Side-chain swaps in an antibody Fv against peptidylprolyl isomerase

Target, peptidylprolyl isomerase: MSLQIEVTQKGNGDREAKAGDNVSVHYRGALASNGEKFDASHDRSKPLAFKLGAGQAIQGWDQGISGMVVGEKRKLTIPPSLGYGNQKVGPIPAGSILGTNQTVIPV

Starting Fv, numbered sequentially along each chain: VH: QVQLKESGPGLVAPSQSLSITCTVSGFSLTSYYVHWVRQPPGKGLEWLGVIYSGGGTDYNSALMSRLSINRDNSKSQVFLKLNSLQTDDTAIYYCARGDGLFTASEGYWGQGTLVTVSA VL: DIQMTQSPASLSASVGETVTITCRASENVRFLLAWYQHKQGKSPQLLVYNISILAEGVPSRFSGSGSGTQFSLKINSLQPEDFGSYYCQHGYRSPYTFGGGTKLEIK

Modelled complex:
Amino acid sequence: MSLQIEVTQKGNGDREAKAGDNVSVHYRGALASNGEKFDASHDRSKPLAFKLGAGQAIQGWDQGISGMVVGEKRKLTIPPSLGYGNQKVGPIPAGSILGTNQTVIPV
Amino acid sequence: QVQLKESGPGLVAPSQSLSITCTVSGFSLTSYYVHWVRQPPGKGLEWLGVIYSGGGTDYNSALMSRLSINRDNSKSQVFLKLNSLQTDDTAIYYCARGDGLFTASEGYWGQGTLVTVSA
Amino acid sequence: DIQMTQSPASLSASVGETVTITCRASENVRFLLAWYQHKQGKSPQLLVYNISILAEGVPSRFSGSGSGTQFSLKINSLQPEDFGSYYCQHGYRSPYTFGGGTKLEIK
Repeated sequence: MSLQIEVTQKGNGDREAKAGDNVSVHYRGALASNGEKFDASHDRSKPLAFKLGAGQAIQGWDQGISGMVVGEKRKLTIPPSLGYGNQKVGPIPAGSILGTNQTVIPV
Repeated sequence: QVQLKESGPGLVAPSQSLSITCTVSGFSLTSYYVHWVRQPPGKGLEWLGVIYSGGGTDYNSALMSRLSINRDNSKSQVFLKLNSLQTDDTAIYYCARGDGLFTASEGYWGQGTLVTVSA
Repeated sequence: DIQMTQSPASLSASVGETVTITCRASENVRFLLAWYQHKQGKSPQLLVYNISILAEGVPSRFSGSGSGTQFSLKINSLQPEDFGSYYCQHGYRSPYTFGGGTKLEIK
């Protein structure tokens, strides 16, 4: 399967995130198979900041966050090849499809 | 403020069991990971294990037959137990908060507690 | 288990110099690589995560780089407070091993 991108809330601007930008996101990550949460920035009250397109996050995020505007929300369904592949990473089983919801916030 | 503090026995005899308590404040154990790390005298850092936000655990493969990690979320405590102690288990033991899978790092650490294993 | 080979084991440098510490992983660890500073009598302190993202409050004279199996920590314009030990750690698959450490002494 390929990366699936669903815009779930429209953003409030016209500047799109592009490769090379520093972005800040709030997110929730869960296993697509059963909905079990494995990470969430809101639980920590701190967004994750990273450079988009620079391999500082999983490939599914580098591809799926590209084009987001501030306040936009997306649901990503991330195949293993764009996630953690055939490797158990923490509580995530090998070969997992990941579901993430994220929003871009002002830096 | 995020804080972690280790409380351990100080001196323990060989063949006995070590128990260390990590008491945390400023965050929920169900939202973060807690790692255990030790440093033997004159040596580097050695990762021991982790308890994930959902309660699952992973351990250092060399120690996994002797090591367990448990927690009590309501008391904000994480417990390390190491059985069948040897003198080379002497080390400073740390607990540390992990920030999640997408950041794969330990951003907050306790002050550490020295455990000496000696006859 | 993934071995992290760190070099040099020790290093002396003068204030104002630039130093580089390297870390080699025995397997590809993706972006899941962090650097820590450990000063005697203190707890370890996170400097860099996800290869090159500076932790909050860390001076910009620190930088991380690398990919896959080869990583570097660079300290520009070395300051007296930078002395101590430095460790890399991967977070790809358990056990999450550390490098052997580098002791940095300031002349």

Every structure and every effect on binding described here comes from computation, not from experiment.

Step 1. True or false: relative to the starting design, light-chain Y49G+Y96R would favor binding. Prediction: false; binding is essentially unaffected. Light-chain Tyr49, in the framework, only grazes target Leu48, while Tyr96 in CDR-L3 hydrogen-bonds to the backbone of target Gly90. Neither replacement holds a lasting contact, which suggests that these interactions are dispensable here. The starting design remains the current lead.

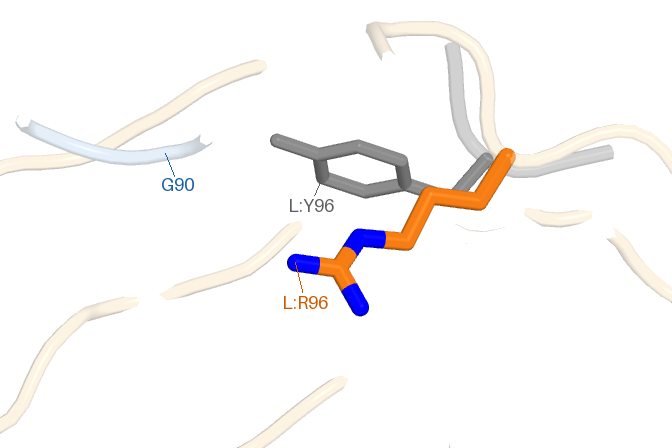
Light-chain Y96R beside target Gly90, with the old side chain in gray, the new one in orange and the target in blue. Each close-up shows one of several predicted models, with close polar atoms joined by dashes; the description keeps to bonds found in a majority of the models.

Step 2. Would the heavy-chain F102L variant bind less well than the current lead? Prediction: no, about as well. In CDR-H3, Phe102 brushes target Tyr84, whereas leucine brushes target Leu48. Heavy-chain Asp99 also comes to rest against target Arg44. One marginal hydrophobic contact seems to replace another, and the swap is not kept.

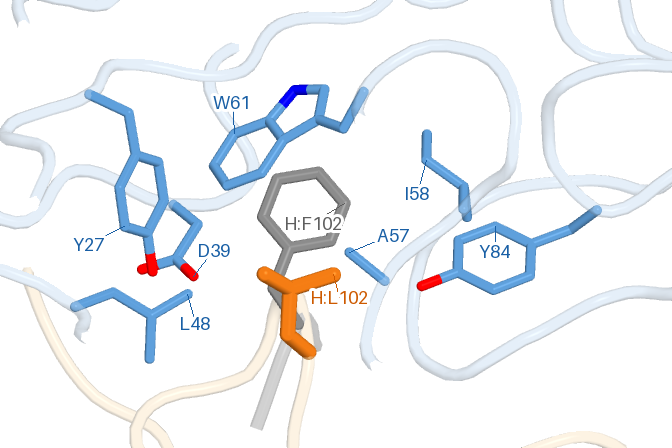
Heavy-chain F102L among target residues including Tyr27, Leu48, Trp61 and Tyr84.

Step 3. Does heavy-chain D99Q + light-chain Y92R make the Fv bind better? Prediction: no, it binds far worse. In the current lead, heavy-chain Asp99 in CDR-H3 skims target Asp39 and Arg44, and light-chain Tyr92 in CDR-L3 lies against target Gln87 and Val89. The variant cannot be placed reliably and is dropped. Losing an acid near an arginine could matter, as could losing a ring against the target loop, but the effects cannot be separated.

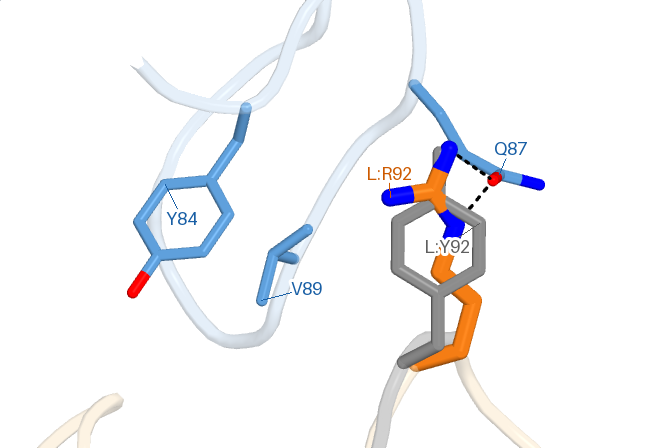
Light-chain Y92R with target Tyr84, Gln87 and Val89.

Step 4. Does heavy-chain Y52E+D58S strengthen binding? Prediction: no, binding gets much weaker. Both positions sit in CDR-H2, where Tyr52 covers target Gly90 and Pro91 and Asp58 forms a salt bridge with target Lys88. The swaps remove a ring suited to stacking on proline along with the lysine's charge partner. No dependable binding geometry emerges, and the pair is discarded.

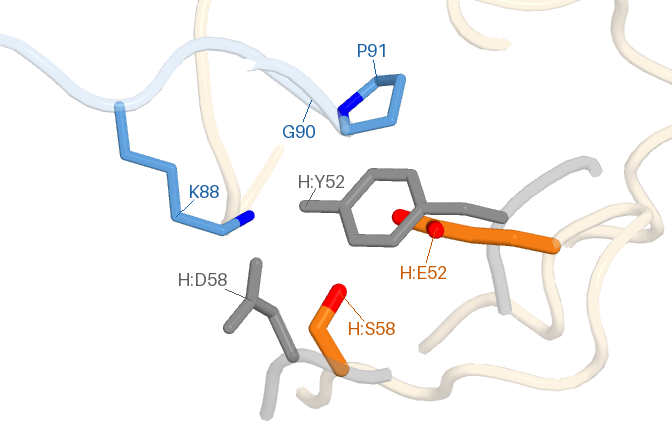
Heavy-chain Y52E+D58S with target Lys88, Gly90 and Pro91.

Step 5. Would heavy-chain D58P leave the Fv binding any differently from the current lead? Prediction: yes, far more weakly. Proline cannot pair with target Lys88, and the Fv shifts. Heavy-chain Tyr33 and light-chain Arg30 lose their hydrogen bonds to the backbone of target Phe38 and Gly83, respectively, and light-chain Phe31 leaves target Ile58. New packing against target Asp39 and Leu48 apparently fails to compensate, so the aspartate stays.

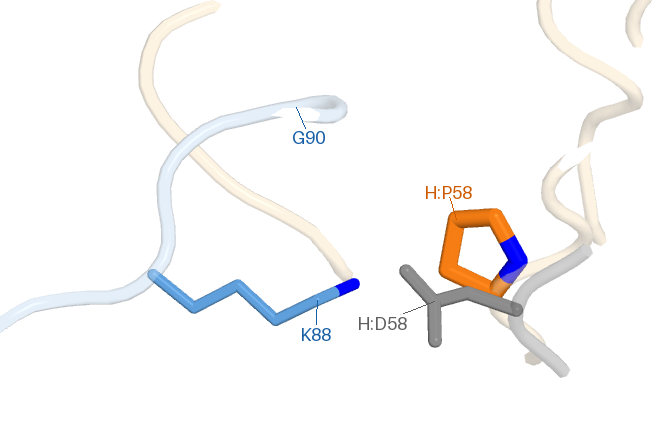
Heavy-chain D58P near target Lys88 and Gly90.

Step 6. Would heavy-chain S31A disrupt binding? Prediction: no, binding looks undisturbed. Ser31 in CDR-H1 has no persistent contact, while alanine sits against Asp43 in a target helix. A methyl group beside an acidic residue probably offers little, and the current lead is unchanged.

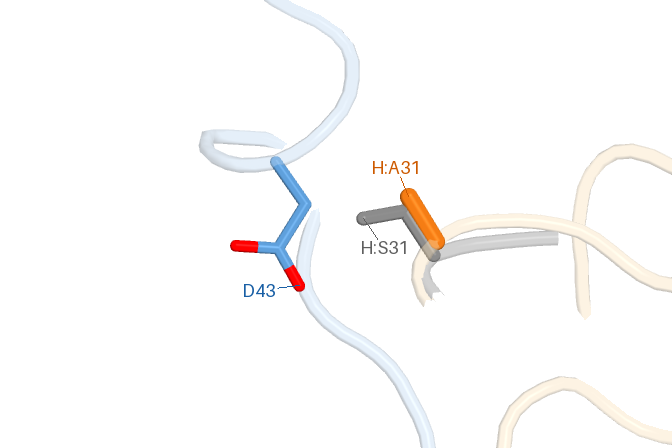
Heavy-chain S31A beside target Asp43.

Step 7. True or false: relative to the current lead, heavy-chain D58Y would favor binding. Prediction: false; it strongly disfavors binding. A bulky, neutral ring replaces the carboxylate that pairs with target Lys88, and the variant finds no convincing position on the target. As with proline, the missing charge is a plausible cause. The swap is rejected.

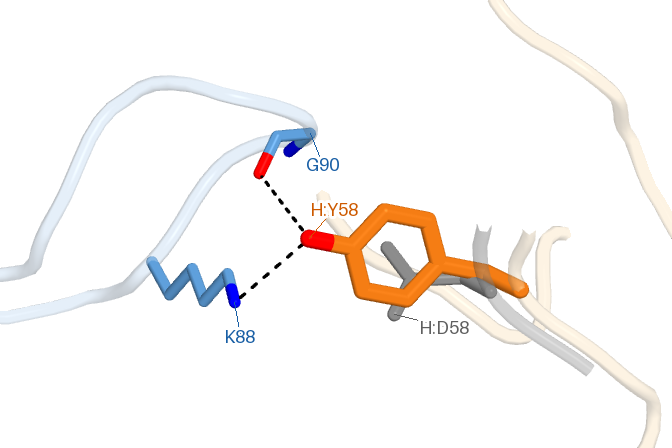
Heavy-chain D58Y near target Lys88 and Gly90.

Step 8. Would the heavy-chain Y52L variant bind less well than the current lead? Prediction: yes, much less well. The tyrosine lies on target Gly90 and Pro91, but with leucine the whole complex becomes uncertain. This single swap suggests that hydrophobicity is not enough: a flat ring probably fits the glycine-proline surface better than a branched side chain. Tyrosine is retained.

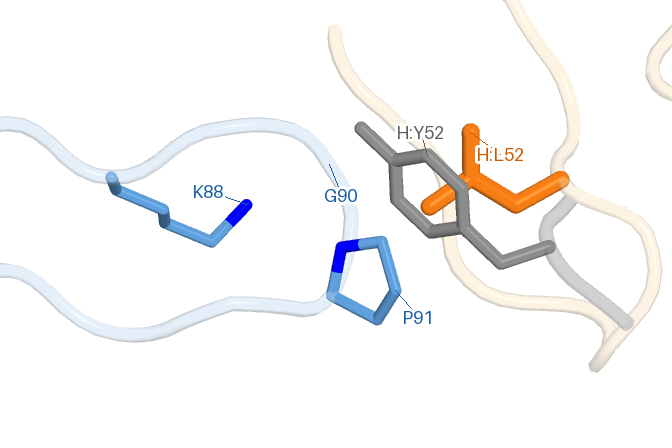
Heavy-chain Y52L with target Lys88, Gly90 and Pro91.

Step 9. Does heavy-chain D58Q make the Fv bind better? Prediction: no, it binds worse. The salt bridge to target Lys88 dwindles to a glancing contact, and light-chain Arg30 and Tyr96 lose their hydrogen bonds to the backbone of target Gly83 and Gly90. Polar but neutral glutamine costs less than proline or tyrosine, yet it seems no substitute for the charge. It is not kept.

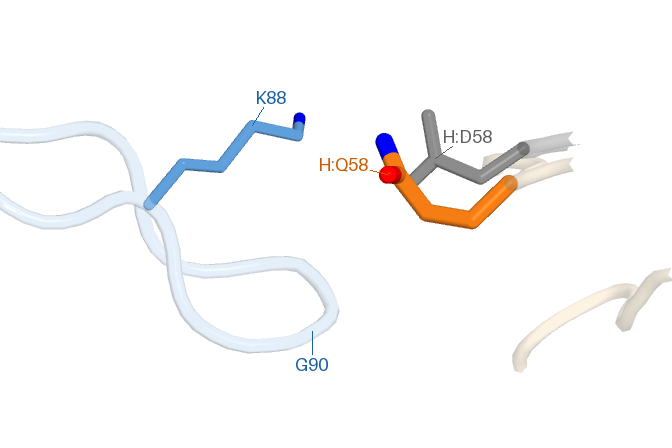
Heavy-chain D58Q near target Lys88 and Gly90.

Step 10. Does heavy-chain Y52I + light-chain F31N strengthen binding? Prediction: no, binding gets far weaker. The heavy-chain swap removes the ring on target Gly90 and Pro91. The light-chain swap, in CDR-L1, removes the ring against target Gln56, Ala57, Ile58 and Tyr84. No trustworthy complex results, and both are dropped. Given step 8, the heavy-chain change might suffice to explain this, so the effect of asparagine remains unknown.

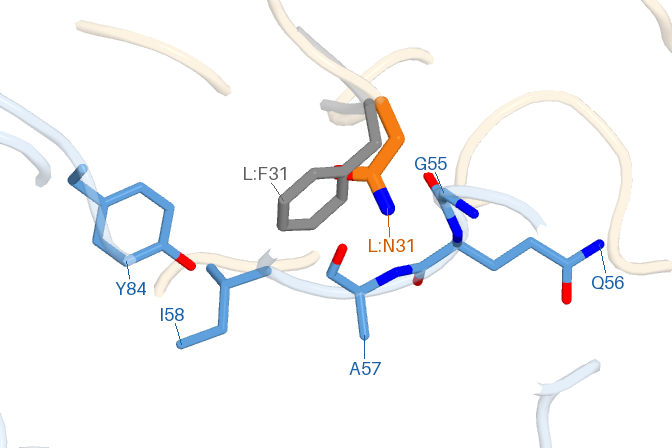
Light-chain F31N, laid onto the earlier design's pose, with target Gly55, Gln56, Ala57, Ile58 and Tyr84.

Step 11. Would heavy-chain T103S leave the Fv binding any differently? Prediction: no, essentially no differently. Thr103 in CDR-H3 makes no stable contact, and serine only just reaches target Leu48. The lost methyl group appears to matter little, and the current lead stands.

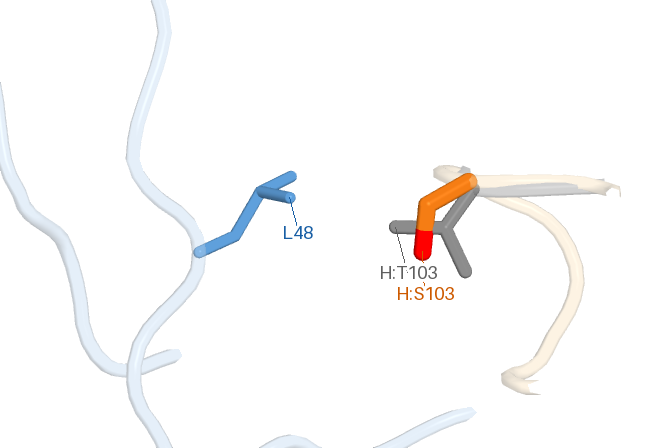
Heavy-chain T103S beside target Leu48.

Step 12. Would light-chain F31I disrupt binding? Prediction: no, it enhances binding. Of the phenylalanine's partners, target Gln56, Ala57, Ile58 and Tyr84, isoleucine keeps only Gln56, and the Fv repositions. Heavy-chain Asp99 now meets target Arg44 and forms a salt bridge with target Lys46, while heavy-chain Leu101 settles against target Asp39. Light-chain Arg30 loses its hydrogen bond to target Gly83, and light-chain Tyr92 leaves target Gln87 and Val89. The gain may therefore come from closer engagement of CDR-H3 more than from the isoleucine's own contact. This variant becomes the current lead.

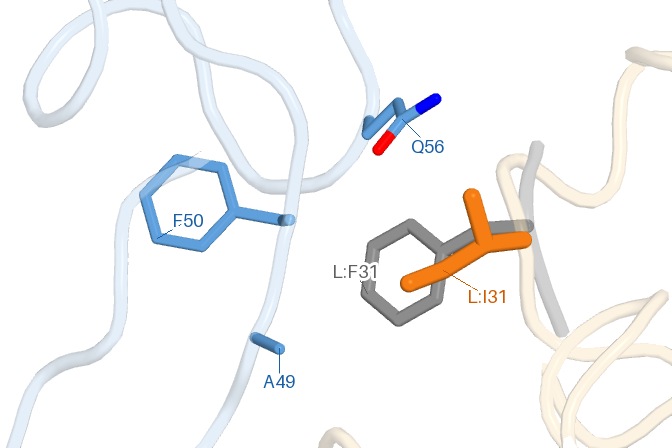
Light-chain F31I, with the old binder laid onto the new pose, near target Ala49, Phe50 and Gln56.

Step 13. True or false: relative to the current lead, light-chain R30M would favor binding. Prediction: false; binding is about the same. Arg30 in CDR-L1 now only skirts target Gly55, Gln56 and Ala57. Methionine nestles against target Gln56, Ala57 and Ile58, and light-chain Ile31 reaches target Phe50. The contacts do not explain why this added packing brings no benefit. The swap is left out.

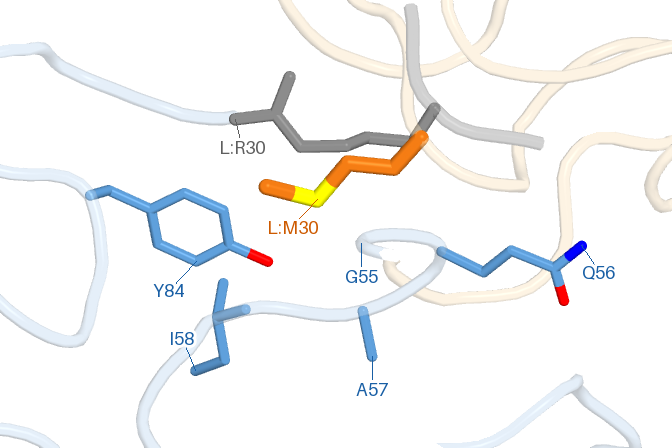
Light-chain R30M with target Gly55, Gln56, Ala57, Ile58 and Tyr84.

Step 14. Would the heavy-chain L101P + light-chain I31H variant bind less well than the current lead? Prediction: no, it binds better. Heavy-chain Leu101 touches target Phe38, Asp39, Tyr84, Val89 and Ile92, and its backbone hydrogen-bonds to Asp39. Proline keeps the packing on Phe38, Asp39 and Ile92, with its backbone bonding to Tyr84 instead. Light-chain His31 extends beyond target Gln56 to Ala57, Ile58 and Tyr84. As the Fv shifts, heavy-chain Phe102 trades target Leu48 for Phe38 and Tyr84, and heavy-chain Ser31 bonds to the backbone of target Asp43. Proline may stiffen CDR-H3 in a useful shape, and histidine may suit a partly polar patch, but neither can be credited alone. Both are carried into the current lead.

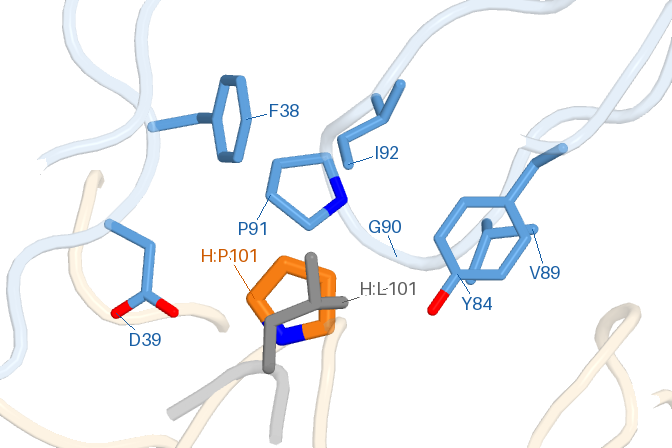
Heavy-chain L101P among target residues including Phe38, Asp39, Tyr84, Val89 and Ile92.

Step 15. Does heavy-chain G98D make the Fv bind better? Prediction: no, it binds far worse. Neither residue at this CDR-H3 position stays in contact with the target, so the effect looks indirect. Heavy-chain Ser31 lets go of target Asp43, and heavy-chain Phe102 loses target Tyr84, although new contacts form with target Asp39, Leu48 and Pro91. The loop may need glycine's small size or backbone freedom. Glycine stays.

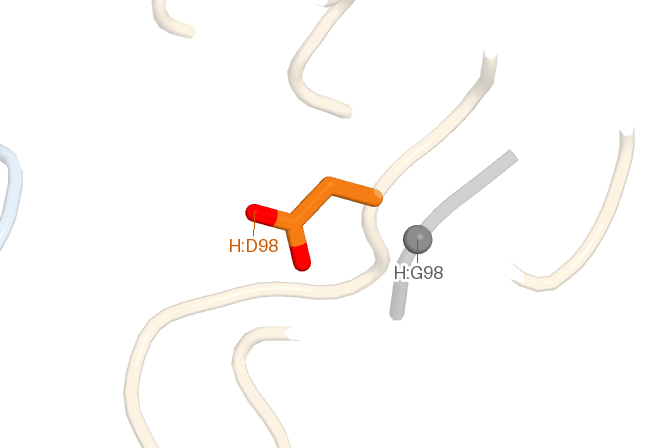
Heavy-chain G98D, with no target residue close enough to be drawn.

Step 16. Does light-chain R93K strengthen binding? Prediction: no, binding stays about the same. At this CDR-L3 position, arginine and lysine both rest against target Gln87. Either long, positive side chain seems adequate, and the current lead keeps arginine.

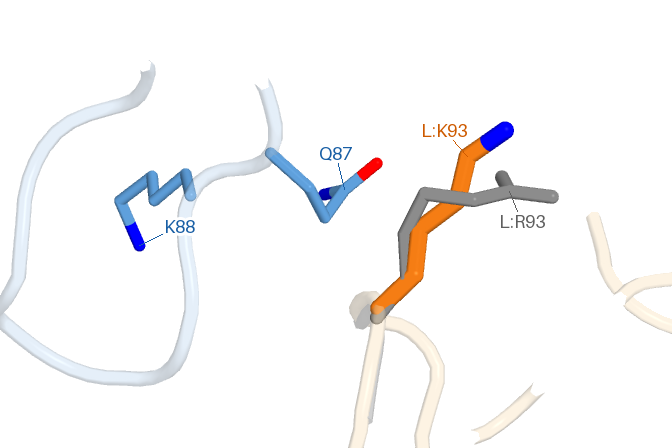
Light-chain R93K with target Gln87 and Lys88.

Step 17. Would light-chain H31Y leave the Fv binding any differently? Prediction: yes, more weakly. Tyrosine preserves the histidine's contacts with target Gln56, Ala57, Ile58 and Tyr84 and adds a hydrogen bond to Tyr84. Light-chain Arg30 also regains its bond to the backbone of target Gly83. These contacts do not account for the decline, though the larger ring may fit less comfortably. Histidine is retained.

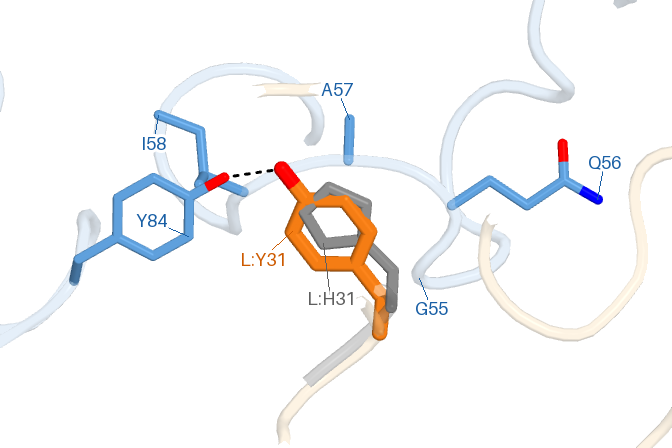
Light-chain H31Y with target Gly55, Gln56, Ala57, Ile58 and Tyr84.

Step 18. Would heavy-chain Y32F + light-chain Y92E disrupt binding? Prediction: yes, severely. In CDR-H1, Phe32 keeps the tyrosine's contact with target Arg44 and adds Asp43. Light-chain Glu92 merely grazes target Gln87, Lys88 and Val89, where tyrosine packed against Gln87 and Val89. Heavy-chain Ser31 loses its hydrogen bond to target Asp43, while packing appears elsewhere on target Asp39, Tyr84 and Pro91. The lost light-chain ring is a reasonable suspect, as in step 3, but neither step isolates it. The pair is dropped.

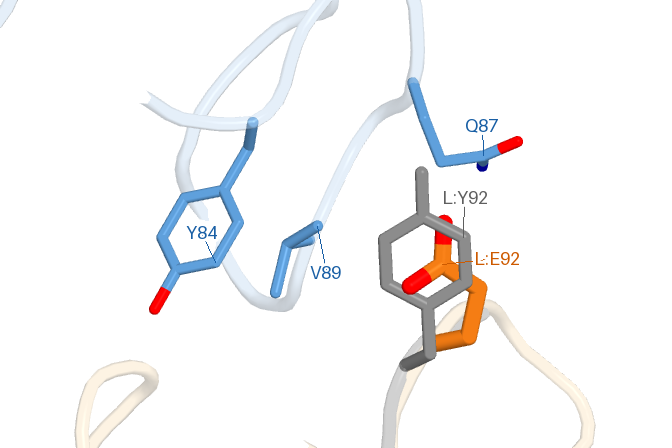
Light-chain Y92E with target Tyr84, Gln87 and Val89.

The best design overall is the one from step 14. It differs from the start by heavy-chain L101P + light-chain F31H and is predicted to bind far better.

Final Fv: VH: QVQLKESGPGLVAPSQSLSITCTVSGFSLTSYYVHWVRQPPGKGLEWLGVIYSGGGTDYNSALMSRLSINRDNSKSQVFLKLNSLQTDDTAIYYCARGDGPFTASEGYWGQGTLVTVSA VL: DIQMTQSPASLSASVGETVTITCRASENVRHLLAWYQHKQGKSPQLLVYNISILAEGVPSRFSGSGSGTQFSLKINSLQPEDFGSYYCQHGYRSPYTFGGGTKLEIK

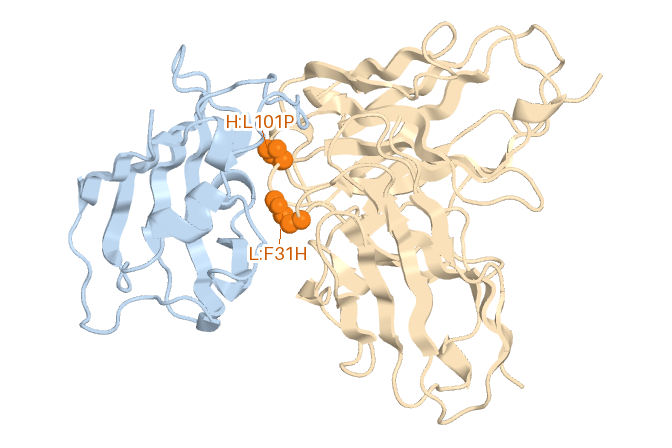
The whole final complex, with the target in pale blue, the binder in pale orange and the side chains that differ from the start as orange spheres.

What does this target want from a binder? At the target loop spanning Gln87 to Pro91, the predictions favor an aromatic ring at heavy-chain 52, over Gly90 and Pro91, and an aspartate at heavy-chain 58, paired with Lys88. Single swaps support both choices. Tyrosine at light-chain 92, against target Gln87 and Val89, also looks preferable, although that evidence comes only from paired swaps.

In CDR-H3, the predictions favor keeping heavy-chain Gly98, and the best model sets heavy-chain Pro101 against target Phe38, Asp39 and Ile92. Heavy-chain Phe102 then occupies the largely aromatic pocket of target Tyr27, Phe38, Ile58, Trp61 and Tyr84. At light-chain 31, beside target Gln56, they lean toward a medium-sized side chain: isoleucine outperforms phenylalanine, and histidine outperforms tyrosine once the proline is present. Around this core, heavy-chain Ser31, Tyr32 and Asp99 meet the target helix at Asp43 and Arg44, while light-chain Asn50, Ser52 and Ile53, none of them varied, engage target Gln56.

The predictions argue against removing the charge at heavy-chain 58, replacing the ring at heavy-chain 52, or putting aspartate at heavy-chain 98. They are largely indifferent to the conservative swaps tried at heavy-chain 31 and 103 and light-chain 93. Extra packing or an added hydrogen bond does not by itself mean stronger predicted binding, so each swap is best judged by how the whole interface responds.